The starting design is an antibody Fv that sits against loops and a helix of a glutaredoxin family protein from Burkholderiaceae. All structures and binding effects described here are computed, not measured.

Target: MKNAAAAAAPLLTLYSRAWCHLCEEMLTELEPLVRAFGARVEVVDVDADPALVECYDELVPVLVYEGVELSRYRLDAERVRAALATRAA

Starting design: VH: QVQLVQSGSELKKPGASVKVSCKASGYTFTRYSIHWVRQAPGQGLEWMGWISTLTGKPTYADDFKGRFVFSLDTSVSTAYLQISSLKAEDTAVYYCARDPMKPGGKEYWGQGTLVTVSS VL: DIVMTQSPLSLPVTPGEPASISCKSSQSLLDKYFGIIKLAWYLQKPGQSPQLLIYWVSNRASGVPDRFSGSGSGTDFTLKISRVEAEDVGVYYCKQDLRLYAFGQGTKLEIK

A model of the two together, with the target as the first chain:
């Protein structure tokens, strides 16, 4: 069986920065959802990449899943649940 | 030019309430959280908590859960600290502060507001 | 939450001599997502609001003289002043930024 989606946990990407209180709040709220769905979170430091600063500077936190923005500033838990529940096979 | 200007000193009796204001100017108010810090006379700094100026959600340090309430009026770029049921031990200078734009950058502190509680 | 403990609480120093201030945290200050240790040092000069000296253990803030240095790992941190000058008097605080914020008790540096 070579289904990579079946072998890999869903990966959520959080665009963030190190001193961002809203980013910390979103991460905290995201943890139970990640656990419930067996997902992972990759935290991306927007300040480490000039292109990301240009895209996200005043916009963090931004949560992205499979190229689609799911939440910004505050976690949209319903949208995250919906996206993870419809995981592609 | 970024500036945080706090309301003037207060003299109160035990049991009263006080509301300290912190008016921000020179930047987009909702972009940066406001922190509150207490310093009793001759004592060290105590971080009281912060309020998200974007969401209005306060977060309090454990010792400040109860009689201390953070609030905002974003229409006038102002944060407030309200203390109810004042006690003598609430006598302190109260600072508001804004996070820097980046690590190691300029931090912005209000000038402090002395609240004195005595009979 | 995270308790910050400083020593000494009072530090009399002769000008020109070195000074060292210790700070211990009740738990690790490592941010696992960014790989940084969220420990800062502040100076409050008499009659002034606090000013940042060192962030993330060892990085000097803008305008801070190189006689100030920070080091440490895990839960044990040190601020050093290689050669104390008269303008260095005041109260030094460590602060953690990992989970909320918390200050140490302060170390009053004074000229003897």
């Amino acid at each position: 069986m070579k289904n990579a989606a079946a072998a890999a946990a869903p990966l959520l990407t959080l665009y963030s920065r190190a001193w961002c209180h809203l980013c910390e709040e979103m991460l905290t709220e995201l943890e139970p959802l990640v656990r419930a769905f067996g997902a992972r979170v990759e935290v991306v430091d927007v300040d480490a990449d000039p292109a990301l600063v240009e895209c996200y500077d005043e916009l963090v936190p931004v949560l992205v899943y499979e190229g689609v923005e799911l939440s910004r500033y505050r976690l949209d838990a319903e949208r995250v649940r919906a996206a993870l529940a419809t995981r592609a096979a | 030019q970024v500036q945080l200007v706090q309301s003037g000193s207060e003299l109160k009796k035990p049991g009263a309430s006080v509301k300290v204001s912190c008016k921000a100017s020179g930047y987009t108010f909702t972009r940066y959280s406001i922190h509150w810090v207490r310093q009793a006379p001759g004592q060290g700094l105590e971080w009281m908590g912060w309020i998200s100026t974007l969401t209005g959600k306060p977060t309090y340090a454990d010792d400040f859960k109860g009689r201390f309430v953070f609030s905002l009026d974003t229409s006038v770029s102002t944060a407030y600290l309200q203390i109810s049921s004042l006690k003598a031990e609430d006598t302190a200078v109260y600072y508001c502060a804004r996070d820097p734009m980046k690590p190691g950058g300029k931090e912005y502190w209000g000038q402090g507001t002395l609240v004195t509680v005595s009979s | 939450d995270i308790v910050m403990t400083q020593s000494p609480l009072s530090l009399p120093v002769t000008p020109g001599e070195p000074a060292s201030i210790s700070c211990k945290s009740s738990q690790s200050l490592l941010d696992k997502y960014f790989g940084i240790i969220k420990l800062a040092w502040y100076l409050q000069k008499p009659g002034q609001s606090p000013q940042l000296l060192i962030y993330w253990v060892s990085n000097r803030a803008s305008g801070v003289p190189d006689r100030f240095s920070g080091s440490g790992s895990g839960t044990d941190f040190t601020l050093k002043i290689s050669r104390v000058e008269a303008e260095d008097v005041g109260v030094y605080y460590c602060k953690q930024d990992l989970r909320l914020y918390a200050f140490g008790q302060g170390t009053k540096l004074e000229i003897k």

Numbering runs sequentially along each chain; binder residues are marked VH or VL, and unmarked residues are the target's. VH His35, VH Trp50 and VL Tyr101 surround target His21, while CDR-H3 rests on Trp19. CDR-H2 reaches Leu22, Glu25, Tyr73 and Arg74, and VL Phe34 covers Ser16, Arg17, Ala18, Val43 and Asp45.

## Mutant 1

The first mutant combines VH Leu54Tyr/Met101Trp with VL Tyr33Asn. The leucine lies against Leu22 and Tyr73, the methionine grazes Trp19, and the VL tyrosine touches Leu27 and Val43. These replacements are expected to raise affinity, and the mutant becomes the current lead. VH Tyr54 adds Arg74, VH Trp101 meets Arg17 and Val60, and VL Asn33 keeps only Val43. VH Lys102 also gains a salt bridge to Asp57. The larger VH rings probably bury more surface, though no replacement is isolated.

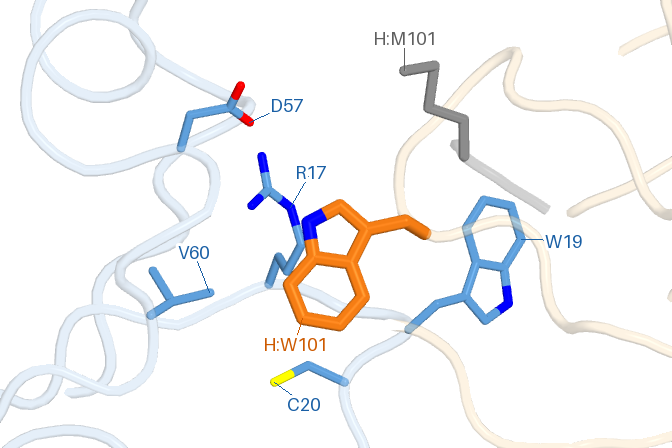
VH Met101Trp (old side chain gray, new orange) near target Arg17, Trp19 and Val60 (blue). Here and below, any dashes link polar atoms that lie close in one sampled model; the text goes by what most predictions agree on, which may be fewer bonds.

## Mutant 2

VL Ile36Met/Asp97Tyr changes an isoleucine that brushes Ala18 and an aspartate hydrogen-bonded to Trp19. Against the current lead, this mutant loses heavily on predicted affinity. No reliable pose emerges, but tyrosine may be too bulky to preserve the hydrogen bond.

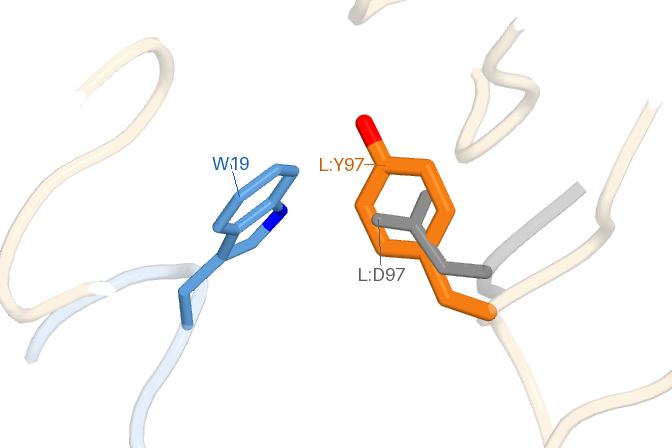
VL Asp97Tyr beside target Trp19.

## Mutant 3

VH Thr55Ser/Pro100Asn alters residues resting on Arg74 and Trp19, respectively. Compared with the current lead, it produces looser predicted binding. Its placement is uncertain, although both replacements remove nonpolar surface that may support packing.

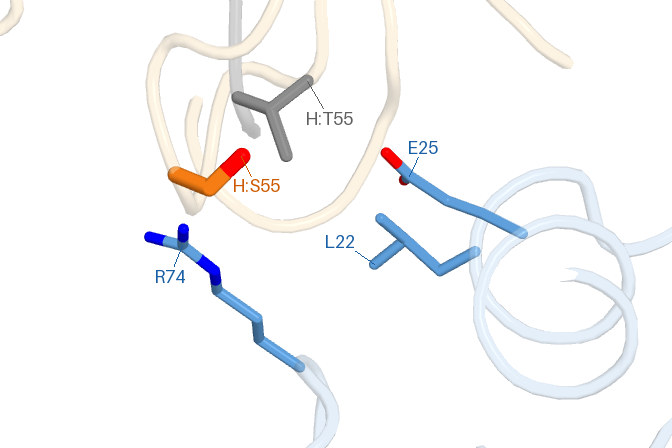
VH Thr55Ser with target Leu22, Glu25 and Arg74.

## Mutant 4

VH Ser52Gly accompanies VL Tyr101Phe. The serine lightly touches Leu22, and the tyrosine skims Trp19 and His21. The pair is expected to lower affinity sharply. Both lose a hydroxyl, but there is no dependable pose, and such faint contacts do not explain the drop.

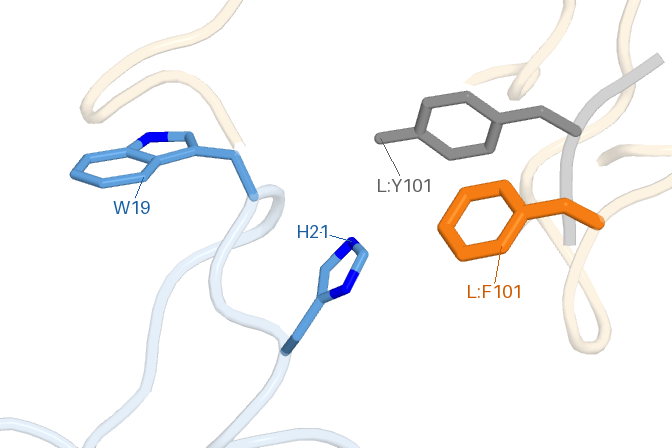
VL Tyr101Phe near target Trp19 and His21.

## Mutant 5

VH Pro100Ile and VL Asp97Glu both concern Trp19, which lies against the proline and hydrogen-bonds to the aspartate. This mutant wins on predicted affinity and becomes the current lead. Both interactions persist, and VH Pro103 regains a contact with Trp19. A branched hydrocarbon and a longer acid may together enclose the indole more closely.

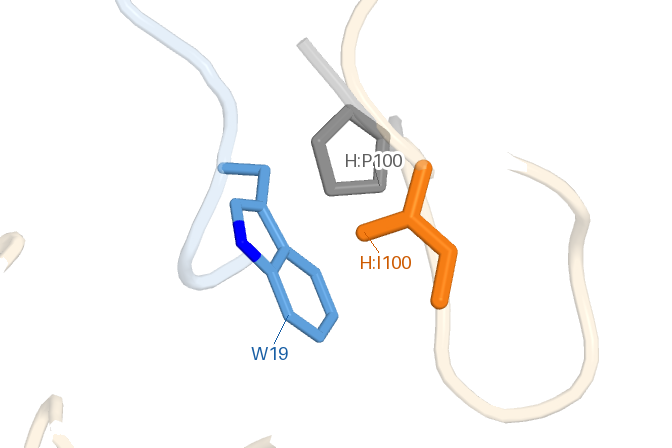
VH Pro100Ile beside target Trp19.

## Mutant 6

VH Lys57Arg joins VL Tyr55Asn/Tyr101Phe. The lysine grazes Glu25, framework VL Tyr55 leans on Trp19, and VL Tyr101 brushes Trp19 and His21. Relative to the current lead, the combination produces much looser predicted binding. The pose is unresolved. Removing a ring beside Trp19 is a plausible cost, though VL Tyr101Phe, shared with mutant 4, may contribute.

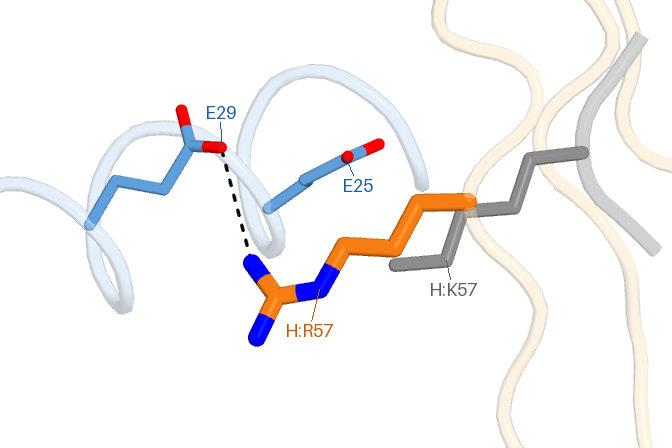
VH Lys57Arg near target Glu25 and Glu29.

## Mutant 7

VH Ser33Ile comes with VL Asn33Ser/Tyr101Arg. The original serine hydrogen-bonds to His21, the asparagine contacts Val43, and the tyrosine skims Trp19 and His21. These replacements are expected to lower affinity. VH Ile33 touches His21 without the hydrogen bond, VL Ser33 has no lasting contact, and VL Arg101 only grazes Trp19. These losses probably outweigh a new contact between VH Arg31 and Glu58.

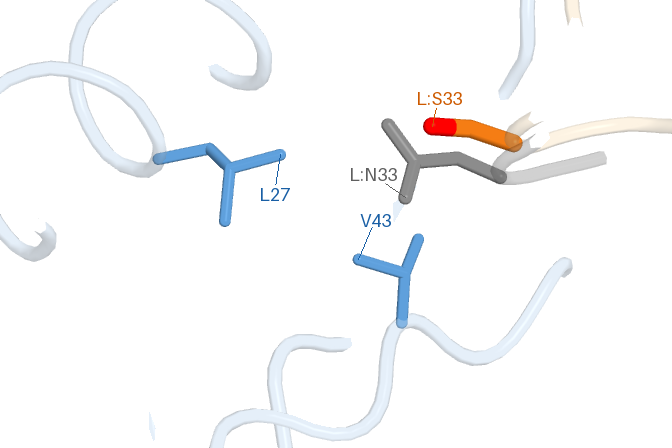
VL Asn33Ser with target Leu27 and Val43.

## Mutant 8

VH Ser52Ala is combined with VL Ile36Phe/Tyr55Phe. The serine and isoleucine just reach Leu22 and Ala18, respectively, while the tyrosine rests on Trp19. The mutant roughly ties with the current lead on predicted affinity and is not kept. VH Ala52 brushes Glu25, VL Phe36 brushes Asp45, and VL Phe55 still contacts Trp19, suggesting that the ring matters more there than the hydroxyl.

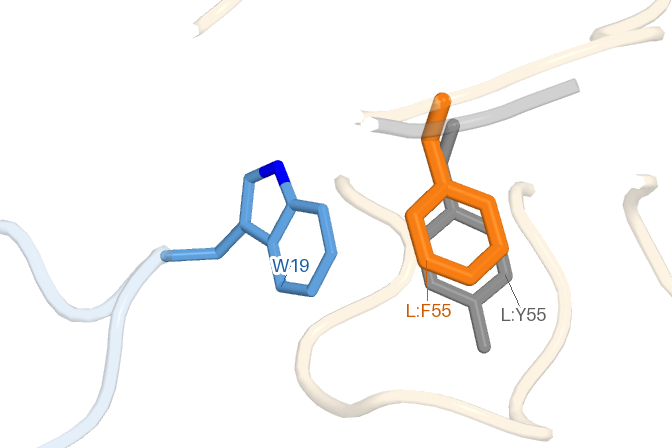
VL Tyr55Phe beside target Trp19.

## Mutant 9

VH Ile100Phe/Pro103Tyr replaces two residues lying against Trp19, the proline also touching Asp47. Compared with the current lead, it produces far looser predicted binding. No trustworthy pose results; the two aromatic rings may crowd Trp19, or losing proline may reshape the loop.

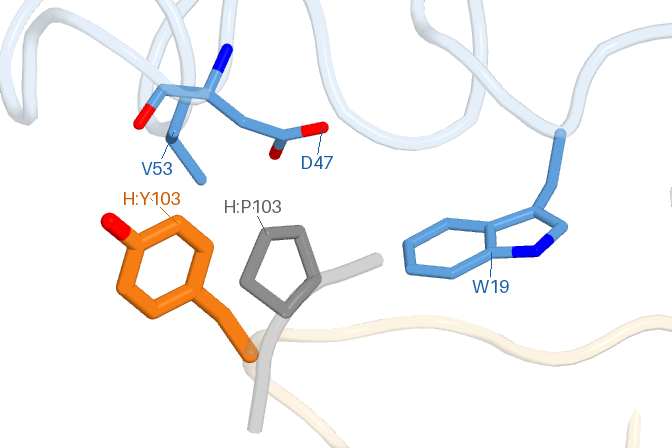
VH Pro103Tyr, laid onto the earlier design's pose, with target Trp19, Asp47 and Val53.

## Mutant 10

VH His35Met/Ser52Val changes residues that now only skim His21 and Leu22, respectively. The pair is expected to raise affinity greatly, and this mutant becomes the current lead. VH Val52 nestles against His21, Leu22 and Glu25, VH Lys57 settles onto Glu25, and VH Met35 makes no persistent target contact. Valine plausibly fills a gap against the helix, although methionine could help indirectly.

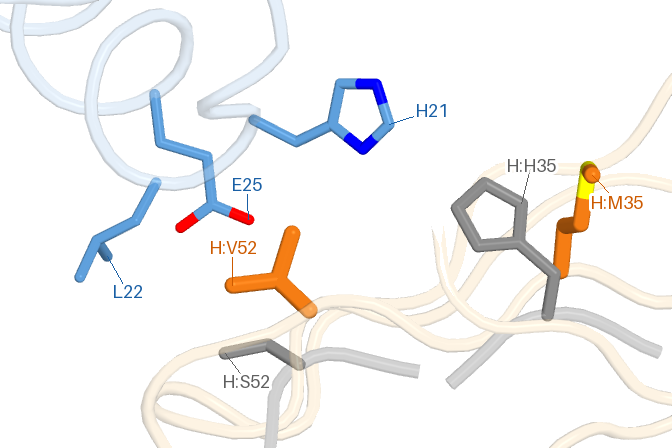
VH His35Met/Ser52Val with target His21, Leu22 and Glu25.

## Mutant 11

In VH Ser33Thr/Lys57His/Trp101Glu, the outgoing serine touches His21, the lysine Glu25, and the tryptophan Arg17, Cys20 and Val60. Against the current lead, the mutant about ties on predicted affinity and is set aside. VH Thr33 retains His21, and VH His57 hydrogen-bonds to Glu25. VH Glu101 gives up the ring's contacts and sits near the like-charged Glu58, which VH Tyr32 no longer rests against. Gains and losses may cancel.

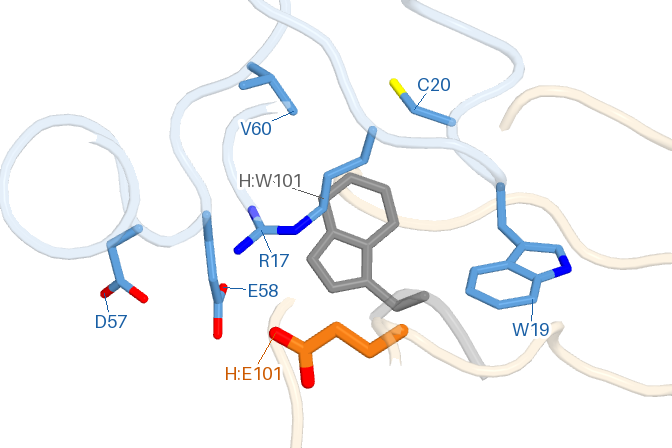
VH Trp101Glu near target Arg17, Cys20, Glu58 and Val60.

## Mutant 12

VH Val52His/Tyr54Val replaces the valine against His21, Leu22 and Glu25, and a tyrosine covering Leu22, Tyr73 and Arg74, with a backbone hydrogen bond to Arg74. It produces much looser predicted binding than the current lead. VH His52 keeps only Leu22, VH Val54 keeps only Tyr73, and neighboring hydrogen bonds to Glu25 and Glu58 disappear. Reduced coverage probably outweighs gains elsewhere, including a salt bridge from VH Lys57 to Glu25.

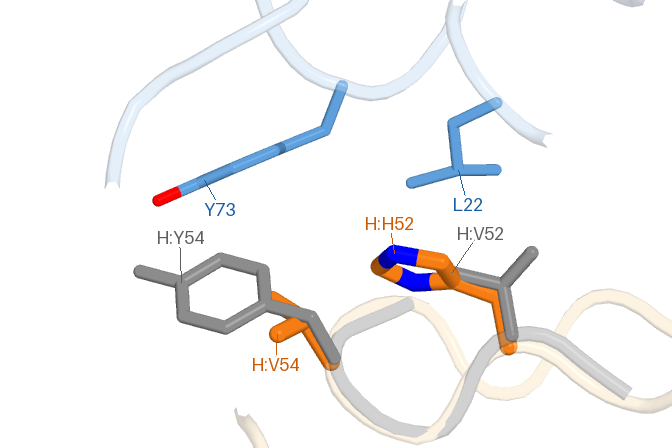
VH Val52His/Tyr54Val near target Leu22 and Tyr73, with the old binder laid onto the new pose.

## Mutant 13

VH Lys102Arg and VL Phe34Glu alter the salt bridge to Asp57 and the ring spanning Ser16 to Ala18, Val43 and Asp45. They are expected to lower affinity substantially. The geometry is uncertain, but glutamate would sacrifice broad packing and might repel Asp45.

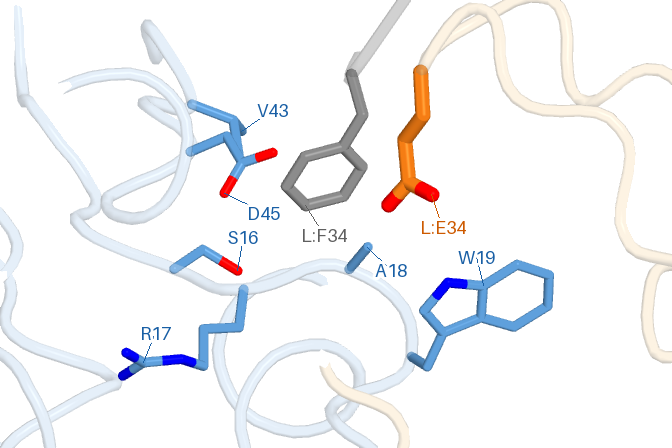
VL Phe34Glu with target Ser16, Arg17, Ala18, Val43 and Asp45.

## Mutant 14

VH Ser33Leu/Lys102Tyr replaces the serine against His21 and the lysine paired with Asp57. Against the current lead, it loses by a wide margin on predicted affinity. It cannot be placed with confidence; leucine may crowd His21, and tyrosine cannot supply the salt bridge.

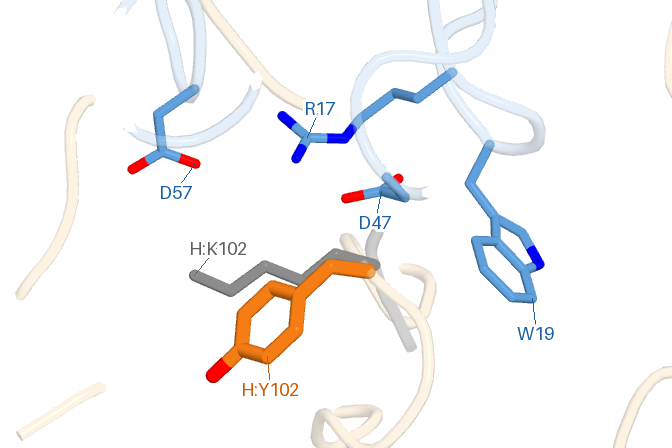
VH Lys102Tyr near target Arg17, Trp19, Asp47 and Asp57.

## Mutant 15

VH Val52Met/Tyr54Pro and VL Phe34Tyr change the valine on the helix, the tyrosine over Leu22, Tyr73 and Arg74, and the ring on the Ser16 patch. Compared with the current lead, they produce far looser predicted binding. VH Met52 and VL Tyr34 keep their predecessors' contacts, the latter adding hydrogen bonds to Ser16 and the Arg17 backbone. VH Pro54 loses both packing and the backbone hydrogen bond with Arg74, making it the likeliest cause.

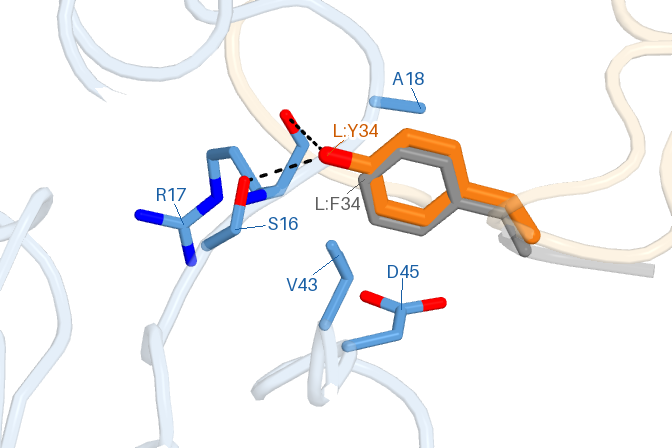
VL Phe34Tyr with target Ser16, Arg17, Ala18, Val43 and Asp45.

## What the target favors

The best design is mutant 10, predicted to bind far more tightly than the start. It carries VH His35Met/Ser52Val/Leu54Tyr/Pro100Ile/Met101Trp and VL Tyr33Asn/Asp97Glu.

Final design: VH: QVQLVQSGSELKKPGASVKVSCKASGYTFTRYSIMWVRQAPGQGLEWMGWIVTYTGKPTYADDFKGRFVFSLDTSVSTAYLQISSLKAEDTAVYYCARDIWKPGGKEYWGQGTLVTVSS VL: DIVMTQSPLSLPVTPGEPASISCKSSQSLLDKNFGIIKLAWYLQKPGQSPQLLIYWVSNRASGVPDRFSGSGSGTDFTLKISRVEAEDVGVYYCKQELRLYAFGQGTKLEIK

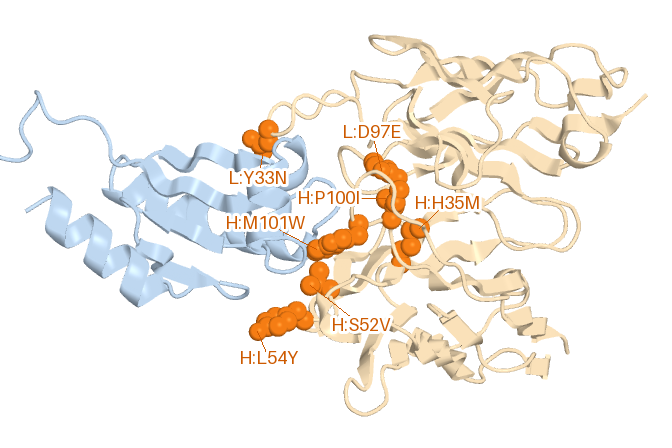
The final complex, with the target pale blue, the binder pale orange and the changed side chains as orange spheres.

Because replacements come in groups, individual preferences remain inferences. The predictions favor enclosing Trp19 with nonaromatic, nonpolar side chains at VH 100 and 103, rings at VL 55 and 56, and an acidic hydrogen-bond acceptor at VL 97. Along His21, Leu22 and Glu25, they favor a small hydroxyl-bearing residue at VH 33 and a compact, branched one at VH 52, with VH Tyr54 extending to Tyr73 and Arg74. An aromatic at VL 34 and VH Lys102 opposite Asp57 complete the interface.

They disfavor combinations that add bulky rings at VH 100, VH 103 or VL 97, put larger hydrocarbons at VH 33, remove the rings at VH 54, VL 34 or VL 55, or replace VL Tyr101, which hydrogen-bonds to His21 in the final model.